Antibody Fv variants against a cytoplasmic protein from Pseudomonadota

The starting design is an antibody Fv that sits across a mostly helical face of a cytoplasmic protein from Pseudomonadota. The structures and binding changes described here are all computational predictions, not observations.

Target sequence, possibly one domain of the protein: MPIFRLTIRHDDQLLGHFESDLPAALQAIRKIAASLSASGYSLDLLVAHSERRLLETGPDGVRMISREPLFAPAPLEQYLDSAP

Starting design: VH: QVQLVESGPGRVKPSQTLSLTCTVSGDSITRRYYYWNWIRQPAGKELEWIGRIISSGSARYNPSLKSRVTISVDRSKNEFSLTLNSVTAADTAVYFCGRIEIGLGIDYWGQGTLVTVSS VL: AIQMTQSPSTLSASVGDRVTITCRASQDIDFFLAWYQQKPGKAPKLLIYDTYRLQSGVPTRFSGSGSGTEFTLTISSLQPDDFASYYCQQDYNGSTFGRGTKVEIK

Modelled complex:
């Protein structure tokens, strides 16, 4: 499952975000969007389909040092209309 | 004030294509968080959602109609349109367009236009 | 597709009566449920959205309740203007309308 991030702004100020990779992530984002868009908040969706991993090879094999989701802008209205 | 108005031919012959346009005034079809819907109602029967579209052109359809339906948008004219292929008498209905904000209800409806499918 | 089972199909009542109309969804639709009033020859009018929220300009005798799979529209004291058909609509996954309830004055 991709990771979804809903970015929340008001008066051009970033307030925070909601992030989820759970099966119901888009349904949760839809409920948040319905509550906030009617109240004048600006909402943008980012989606991470992949991640950057830094691996280290050593005598005991390979280990993961870090992983970072690669978020990109996504069309909120389209994603919410395709949600199961 | 927001207003939606349906237009198109009132009669279509069986097996042909039904085409309708909804003209939006008092609002922009590109407005964020809104979906632009088509709904129909056969005489004396229940409302049936046909589908909806956003200004980017992405549409979603009622699965029972999906094989025959296309909804499109013309941003320059502030309009969106319905195309229904291979019509039969069962497609005779009043057709409405409507606006919905994410997670809310359809707050503005057109007055409806009757489309009769007959020879 | 999510089916909406609306009951009763027809309801007879007198002015002043408390009227209750029920919709049942074939699966959990959370709170994504709206109610509409429709009079003959007219487009539907939104009464309630998000299960509970009264649309601007709608009389307070109308109210909605429920969650998940079972939802209720209540008219606390039926008025002559309330003679109409009523429809529920789920907007959780695509959109589906109930078959409607015709409210007739006894």
């Amino acid at each position: 499952m991709p990771i979804f991030r809903l970015t929340i702004r008001h008066d051009d100020q970033l307030l925070g975000h909601f992030e989820s990779d759970l099966p119901a992530a888009l349904q949760a984002i839809r409920k948040i969007a319905a509550s906030l868009s009617a109240s004048g908040y600006s909402l943008d969706l980012l989606v991470a389909h992949s991640e950057r991993r830094l691996l280290e090879t050593g005598p005991d094999g390979v280990r993961m040092i870090s992983r970072e989701p690669l978020f990109a802008p996504a069309p909120l209205e389209q994603y919410l209309d395709s949600a199961p | 004030q927001v207003q939606l108005v349906e237009s198109g031919p009132g009669r279509v012959k069986p097996s042909q294509t039904l085409s309708l346009t909804c003209t939006v005034s008092g609002d922009s079809i590109t407005r964020r968080y809104y979906y632009w819907n088509w709904i129909r109602q056969p005489a004396g029967k229940e409302l049936e959602w046909i589908g909806r579209i956003i200004s980017s052109g992405s549409a979603r359809y009622n699965p029972s109609l999906k094989s025959r339906v296309t909804i499109s948008v013309d941003r320059s004219k502030n309009e969106f349109s319905l195309t229904l292929n291979s019509v039969t008498a069962a497609d005779t209905a009043v057709y409405f367009c409507g606006r919905i904000e994410i997670g809310l209800g359809i707050d503005y409806w057109g007055q409806g236009t009757l489309v009769t499918v007959s020879s | 597709a999510i089916q909406m089972t609306q009951s009763p199909s027809t309801l007879s009542a007198s002015v002043g009566d408390r009227v209750t109309i029920t919709c049942r969804a074939s699966q959990d639709i959370d709170f994504f449920l709206a109610w509409y009033q429709q009079k003959p020859g007219k487009a539907p009018k939104l009464l309630i959205y998000d299960t509970y929220r009264l649309q601007s300009g709608v009389p307070t005798r109308f109210s909605g309740s429920g969650s998940g799979t079972e939802f209720t529209l209540t008219i606390s004291s039926l008025q002559p203007d309330d003679f109409a058909s009523y429809y529920c609509q789920q907007d959780y996954n695509g959109s589906t309308f109930g078959r409607g309830t015709k409210v007739e004055i006894k």

Antibody residues are marked HC (heavy chain) or LC (light chain) and numbered sequentially along each chain. Unmarked residues belong to the target.

The heavy chain's first two loops cover the target helix running from Leu76 to Asp81 and reach the strand at Leu43 and Asp44, while its third loop touches Ser37 and Leu80. The light chain meets another helix at Gln27, Arg30 and Lys31, and the loop at Pro84. Each variant is compared with the parent sequence, meaning the best design up to that point.

1. LC Y92L/N93D scores far below the parent sequence. In the third light-chain loop, LC Tyr92 lies against Gln27 and hydrogen-bonds to Arg30 through its backbone, while LC Asn93 rests on Pro84. The variant cannot be placed reliably on the target. Losing the broad aromatic ring may matter, but the replacements are not tested separately.

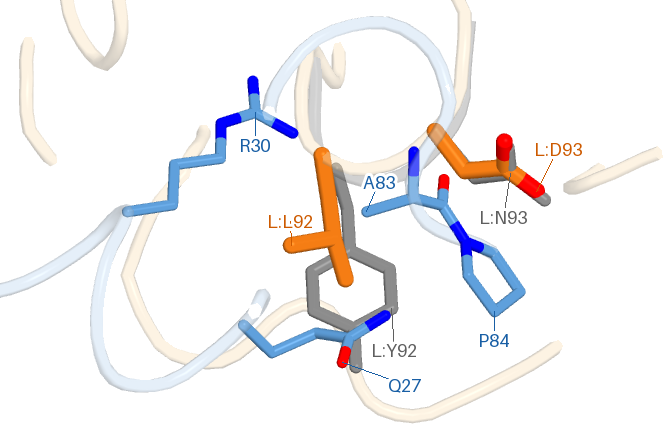
LC Y92L/N93D overlaid on the parent pose near Gln27, Arg30 and Pro84, with old side chains gray, new ones orange and target residues blue. These views use one predicted model apiece and draw its polar contacts as dashes; only those that persist from model to model count as bonds in the text.

2. HC Y35N/S58T is greatly inferior by the score. HC Tyr35, in the first heavy-chain loop, spans Glu77 and Asp81 and hydrogen-bonds to the Glu77 backbone; HC Ser58 touches Gln78. No dependable binding mode emerges. Asparagine can hydrogen-bond but probably lacks the reach and surface of tyrosine.

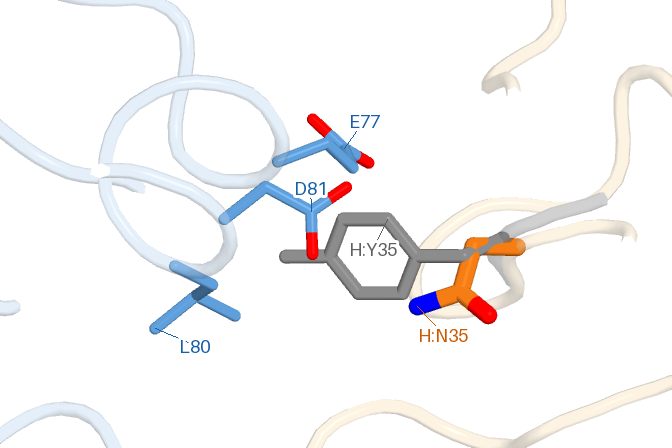
HC Y35N beside Glu77, Leu80 and Asp81.

3. HC Y35K/R60K with LC Y92L falls far below the parent sequence. Both tyrosines go, along with HC Arg60, which lies against Asp81 and bonds to its backbone. Lysine might seem suited to this acidic helix, but it offers no flat packing surface, and the variant's placement is uncertain.

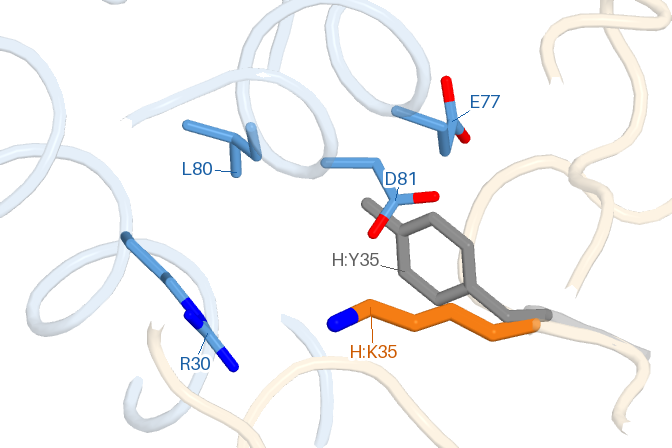
HC Y35K overlaid on the parent pose near Glu77, Leu80 and Asp81.

4. HC Y33F/I102L with LC F31T scores far above the parent sequence. HC Phe33 gives up the tyrosine's hydrogen bond to the Leu43 backbone, keeps its contacts with Ser37, Leu43 and Leu76, and adds packing on Glu77. In the third heavy-chain loop, HC Leu102 reaches Ala33 and Ala34 as well as Leu80. LC Thr31 only grazes Lys31.

HC Arg52 no longer sits near the like-charged Arg30, while the HC Arg32 salt bridge to Asp44 and the HC Glu101 bond to Ser37 disappear. Better nonpolar fit plausibly outweighs the lost polar links. All three replacements are carried forward.

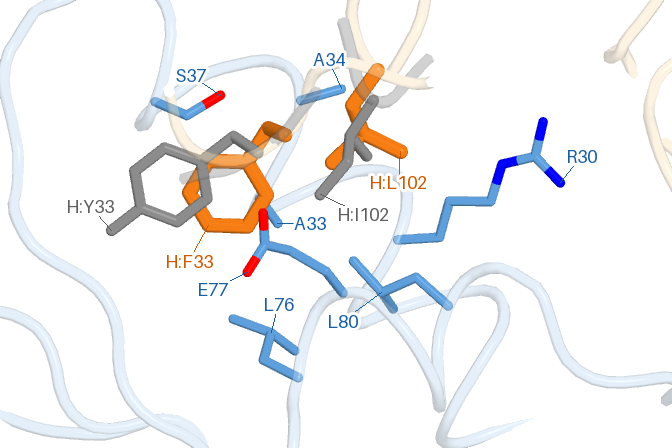
HC Y33F/I102L among Ala33, Ala34, Ser37, Leu76, Glu77 and Leu80.

5. HC R32F/R52N is inferior by a wide margin. HC Arg32 forms a salt bridge with Glu77 and bonds to the Leu43 backbone, and HC Arg52 pairs with Asp81. Neutral replacements remove both charge pairs with the acidic helix, which may explain why no reliable complex is predicted.

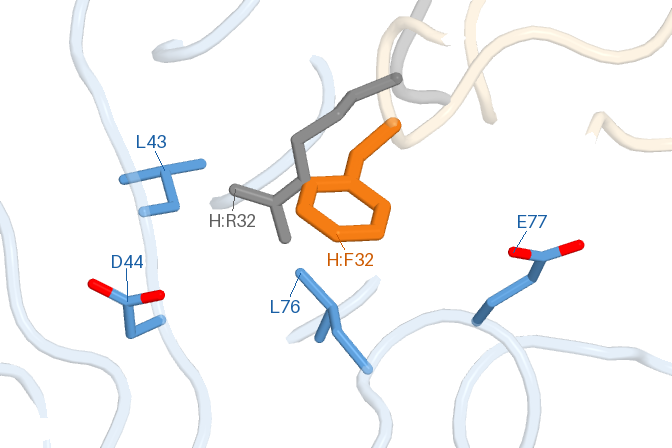
HC R32F near Leu43, Asp44, Leu76 and Glu77.

6. HC R32K/R60A with LC F32Y scores far lower than the parent sequence. Lysine keeps the charge of HC Arg32 but not its branched hydrogen-bonding tip, and alanine lacks the reach of HC Arg60 toward Asp81. Tyrosine adds a hydroxyl where LC Phe32 lies across Arg30 and Lys31. The pose is unresolved, so the cause stays open.

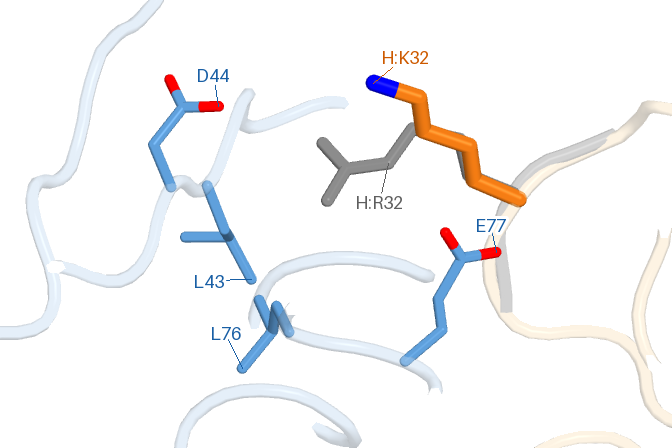
HC R32K overlaid on the parent pose near Leu43, Asp44 and Glu77.

7. HC G103K with LC F32Q is much inferior by the score. HC Gly103 only brushes Ala34, whereas HC Lys103 pairs with Asp81 and bonds to the Leu80 backbone. LC Gln32 bonds to Gln27 and Arg30 but no longer covers Lys31. Meanwhile HC Phe33 leaves Ser37, HC Leu102 leaves Leu80, and LC Asp91 loses its backbone bond to Arg30. The new polar links apparently fail to repay the disturbed packing.

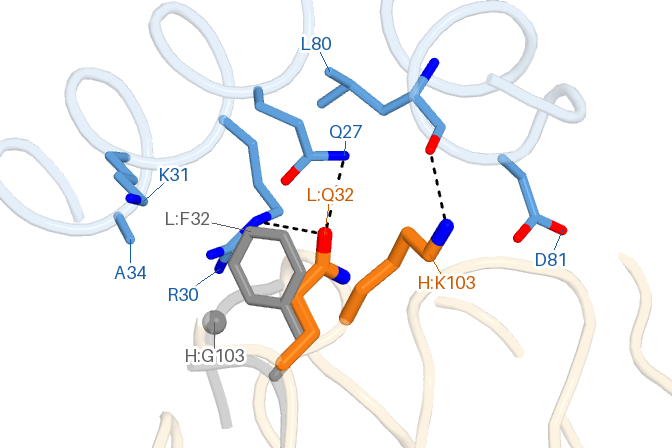
LC F32Q and HC G103K with Gln27, Arg30, Lys31, Leu80 and Asp81.

8. HC Y35I with LC D30Q lands far below the parent sequence, with no trustworthy pose. Isoleucine has neither the ring nor the hydroxyl that HC Tyr35 presents to Glu77, and glutamine cannot keep the LC Asp30 salt bridge to Lys31. Either loss could contribute.

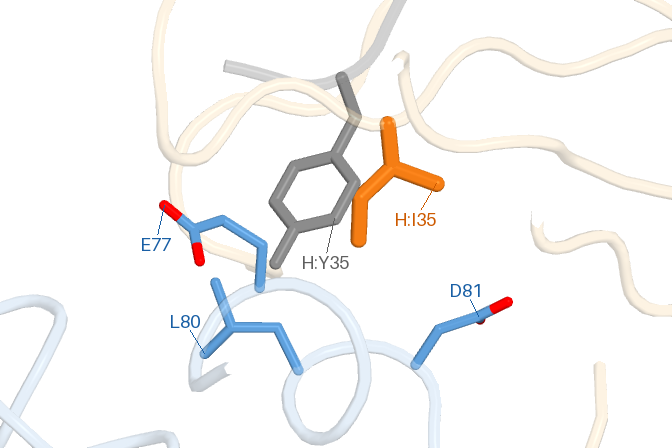
HC Y35I beside Glu77, Leu80 and Asp81.

9. HC F33Y/L102I scores below the parent sequence. This reverses the heavy-chain replacements of variant 4 while keeping LC Thr31. HC Tyr33 regains its bond to Leu43, and the links to Asp44 and Ser37 return. HC Ile102 touches Arg30, Leu76, Glu77 and Leu80, but not Ala33 or Ala34. The phenylalanine and leucine therefore help as a pair, though their separate shares are unknown.

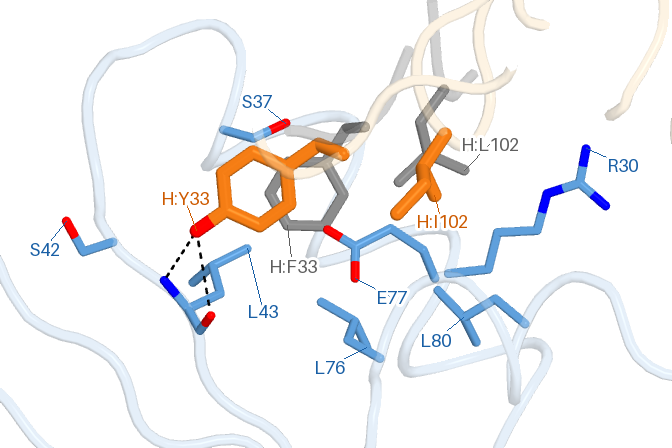
HC F33Y/L102I among Arg30, Ser37, Leu43, Leu76, Glu77 and Leu80.

10. HC R32Y/Y35V with LC F32G is far inferior by the score. The replacements remove the charge paired with Glu77, the ring spanning Glu77 and Asp81, and the ring covering Arg30 and Lys31. Both helices probably lose support, and the model finds no convincing arrangement.

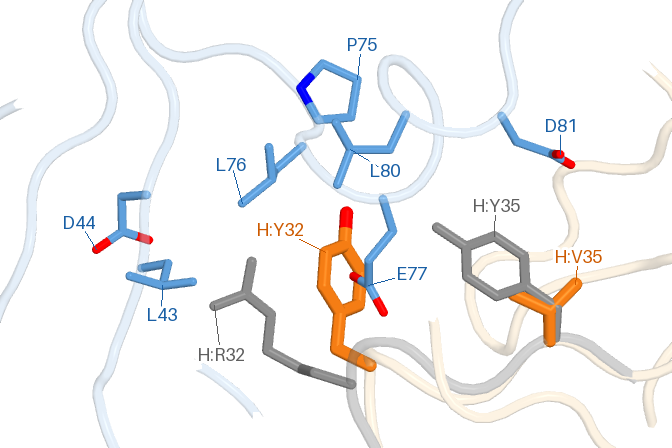
HC R32Y/Y35V overlaid on the parent pose near Leu43, Glu77 and Asp81.

11. HC I100W with LC T31E is superior by the score. HC Ile100, in the third heavy-chain loop, has no persistent target contact, but HC Trp100 reaches Arg30, and HC Arg52 adds packing on Asp81. An indole ring suits arginine's flat, charged tip, making it a plausible source of the gain. LC Glu31 makes no lasting contact, although its charge could favor the nearby basic helix. Both replacements enter the parent sequence.

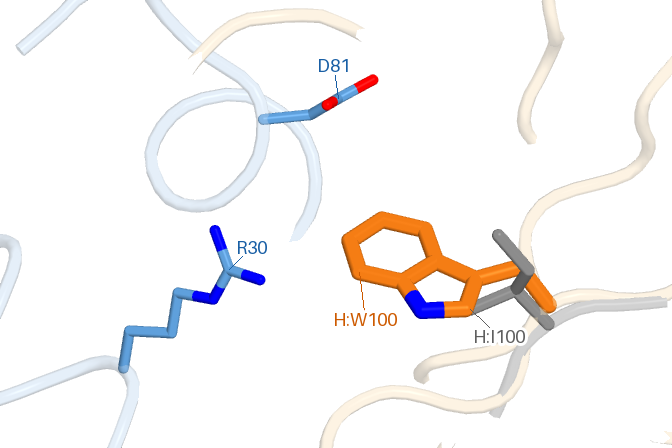
HC I100W with Arg30 and Asp81.

12. HC S55G/E101L with LC N93D scores lower than the parent sequence. Neither heavy-chain position holds a stable target contact before or after, and LC Asp93 rests on Ala83 and Pro84 as the asparagine does. HC Arg32 even regains Asp44. The contacts do not explain the decline.

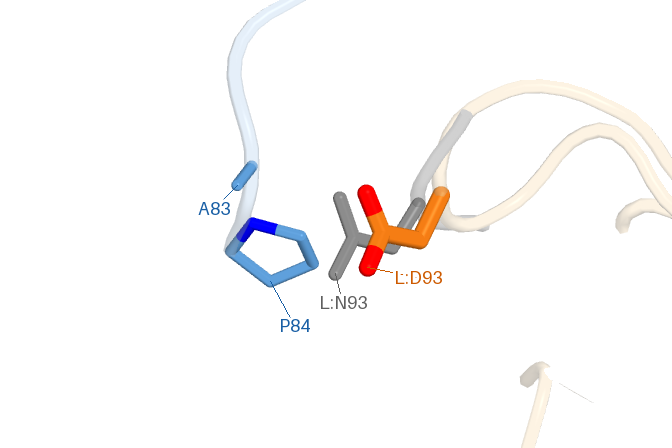
LC N93D beside Ala83 and Pro84.

13. HC R32K with LC N93T is inferior to the parent sequence by the score. HC Lys32 still touches Glu77 but makes neither the salt bridge nor the Leu43 backbone bond. LC Thr93 bonds to the Ala83 backbone and stays on Pro84, while HC Ile54 loses Gln78. Arginine's shape, beyond its charge, seems to matter at HC position 32.

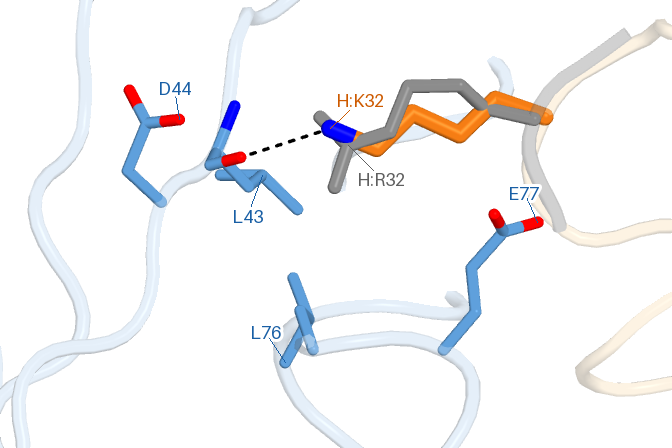
HC R32K near Leu43, Asp44, Leu76 and Glu77.

14. HC R32L/F33L with LC Y92L drops far below the parent sequence. Leucines replace the arginine linking Leu43 and Glu77, the phenylalanine nestled among Ser37, Leu43, Leu76, Glu77 and Leu80, and the tyrosine now spanning Gln27 and Pro84. No pose is well supported, suggesting that hydrophobicity alone cannot replace these shapes and bonds.

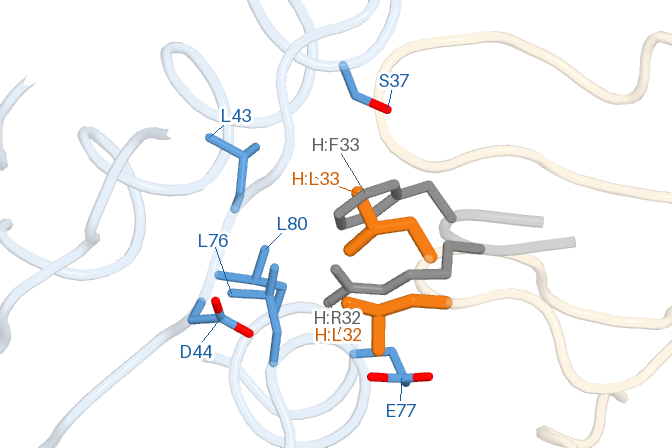
HC R32L/F33L with Ser37, Leu43, Leu76, Glu77 and Leu80.

15. LC R53K/N93D scores about level with the parent sequence, which is retained. LC position 53, in the second light-chain loop, has no regular target contact with either residue, and LC Asp93 keeps Ala83 and Pro84. This apparent tolerance points toward the other replacements as the causes in variants 1 and 12.

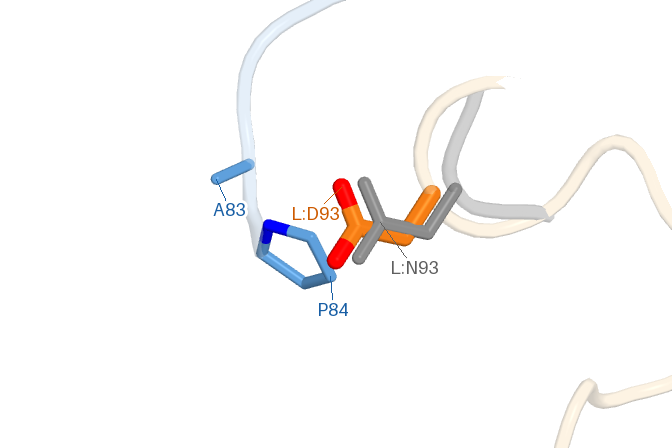
LC N93D against Ala83 and Pro84.

16. HC Y35F/S58P/E101R comes in below the parent sequence. HC Phe35 still covers Glu77 and Asp81 but cannot bond to the Glu77 backbone, and HC Pro58 keeps the Gln78 contact. HC Arg101 newly bonds to Ser37 and the Ala34 backbone, while HC Leu102 loses Ala33 and Ala34. The missing hydroxyl and lost leucine packing may outweigh those additions.

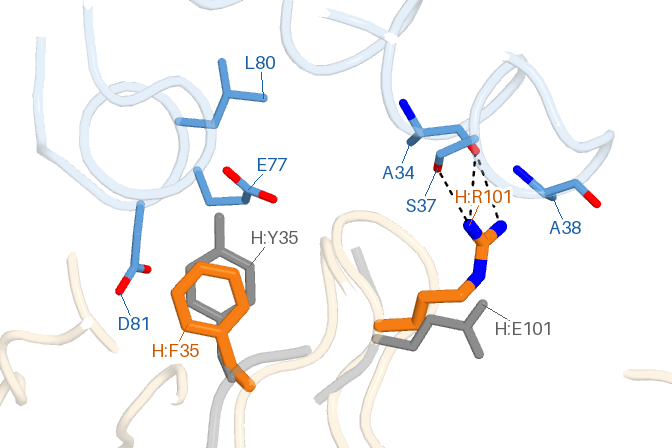
HC Y35F/E101R with Ala34, Ser37, Ala38, Glu77 and Asp81.

17. HC R60H/L102F with LC N93L is far inferior by the score. HC His60 preserves the Asp81 backbone bond, and LC Leu93 keeps Ala83 but loses Pro84. HC Phe102 retains the leucine's partners and adds a backbone bond to Ser37. However, HC Phe33 loses Ser37 and Leu43, and HC Trp100 loses Arg30. The larger ring may crowd its neighbors, and a new salt bridge from LC Glu31 to Lys31 does not compensate.

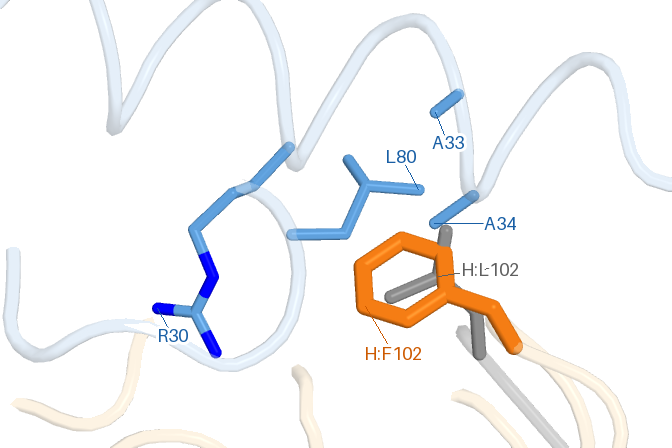
HC L102F among Arg30, Ala33, Ala34 and Leu80.

18. HC R32S/Y35F with LC F32L scores far beneath the parent sequence. HC Ser32 keeps only a hydrogen bond to Glu77, HC Phe35 touches only Asp81, and LC Leu32 scarcely reaches Arg30. HC Leu102 also slips off Leu80. The smaller side chains appear to loosen contact with both helices.

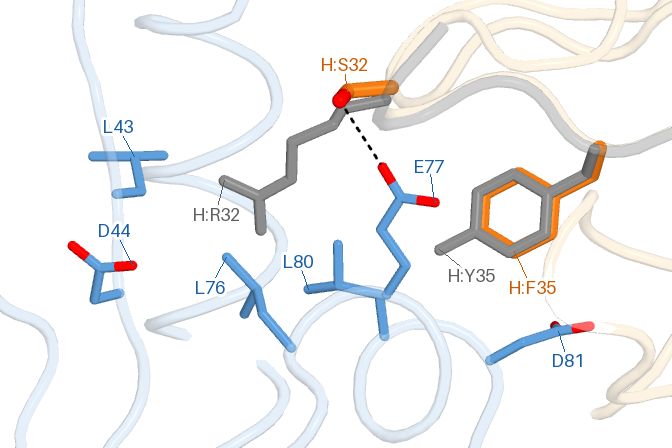
HC R32S/Y35F near Leu43, Glu77, Leu80 and Asp81.

The best design is variant 11, which carries HC Y33F/I100W/I102L and LC F31E relative to the start. It scores far above the starting design, and its interface is predicted with confidence.

Final design: VH: QVQLVESGPGRVKPSQTLSLTCTVSGDSITRRFYYWNWIRQPAGKELEWIGRIISSGSARYNPSLKSRVTISVDRSKNEFSLTLNSVTAADTAVYFCGRWELGLGIDYWGQGTLVTVSS VL: AIQMTQSPSTLSASVGDRVTITCRASQDIDEFLAWYQQKPGKAPKLLIYDTYRLQSGVPTRFSGSGSGTEFTLTISSLQPDDFASYYCQQDYNGSTFGRGTKVEIK

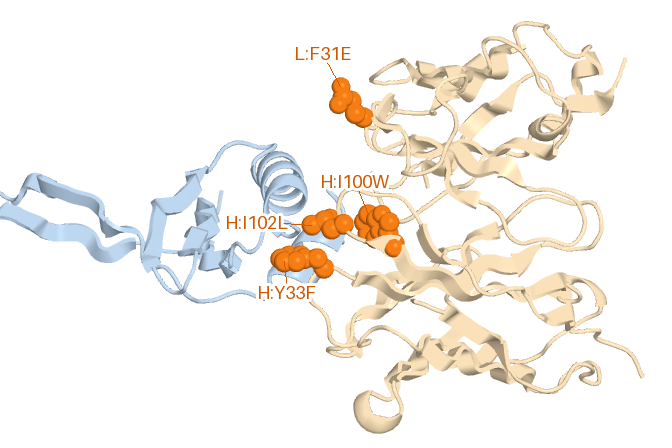
The final complex, with the target pale blue, the antibody pale orange and side chains that differ from the start as orange spheres.

For this target, the predictions favor close nonpolar packing between the helices: phenylalanine at HC 33 against Leu43, Leu76 and Leu80, together with leucine at HC 102 against Ala33, Ala34 and Leu80. The acidic helix is best met by HC Arg32 at Glu77, HC Arg52 and HC Arg60 at Asp81, and HC Tyr35 across both. On the basic helix, the favored arrangement places the rings of HC Trp100, LC Phe32 and LC Tyr92 against Arg30, Lys31 and Gln27, with LC Asp30 pairing with Lys31. LC position 93 appears to accept asparagine or aspartate.

The predictions disfavor variants that replace HC Arg32 or HC Tyr35, even conservatively, remove the light-chain interface rings, or add bulk at HC 102 or HC 103. These replacements all come in combinations, so their individual costs are inferred. Extra salt bridges and hydrogen bonds, including those to Asp44 and Ser37, are not worth pursuing at the expense of the central packing.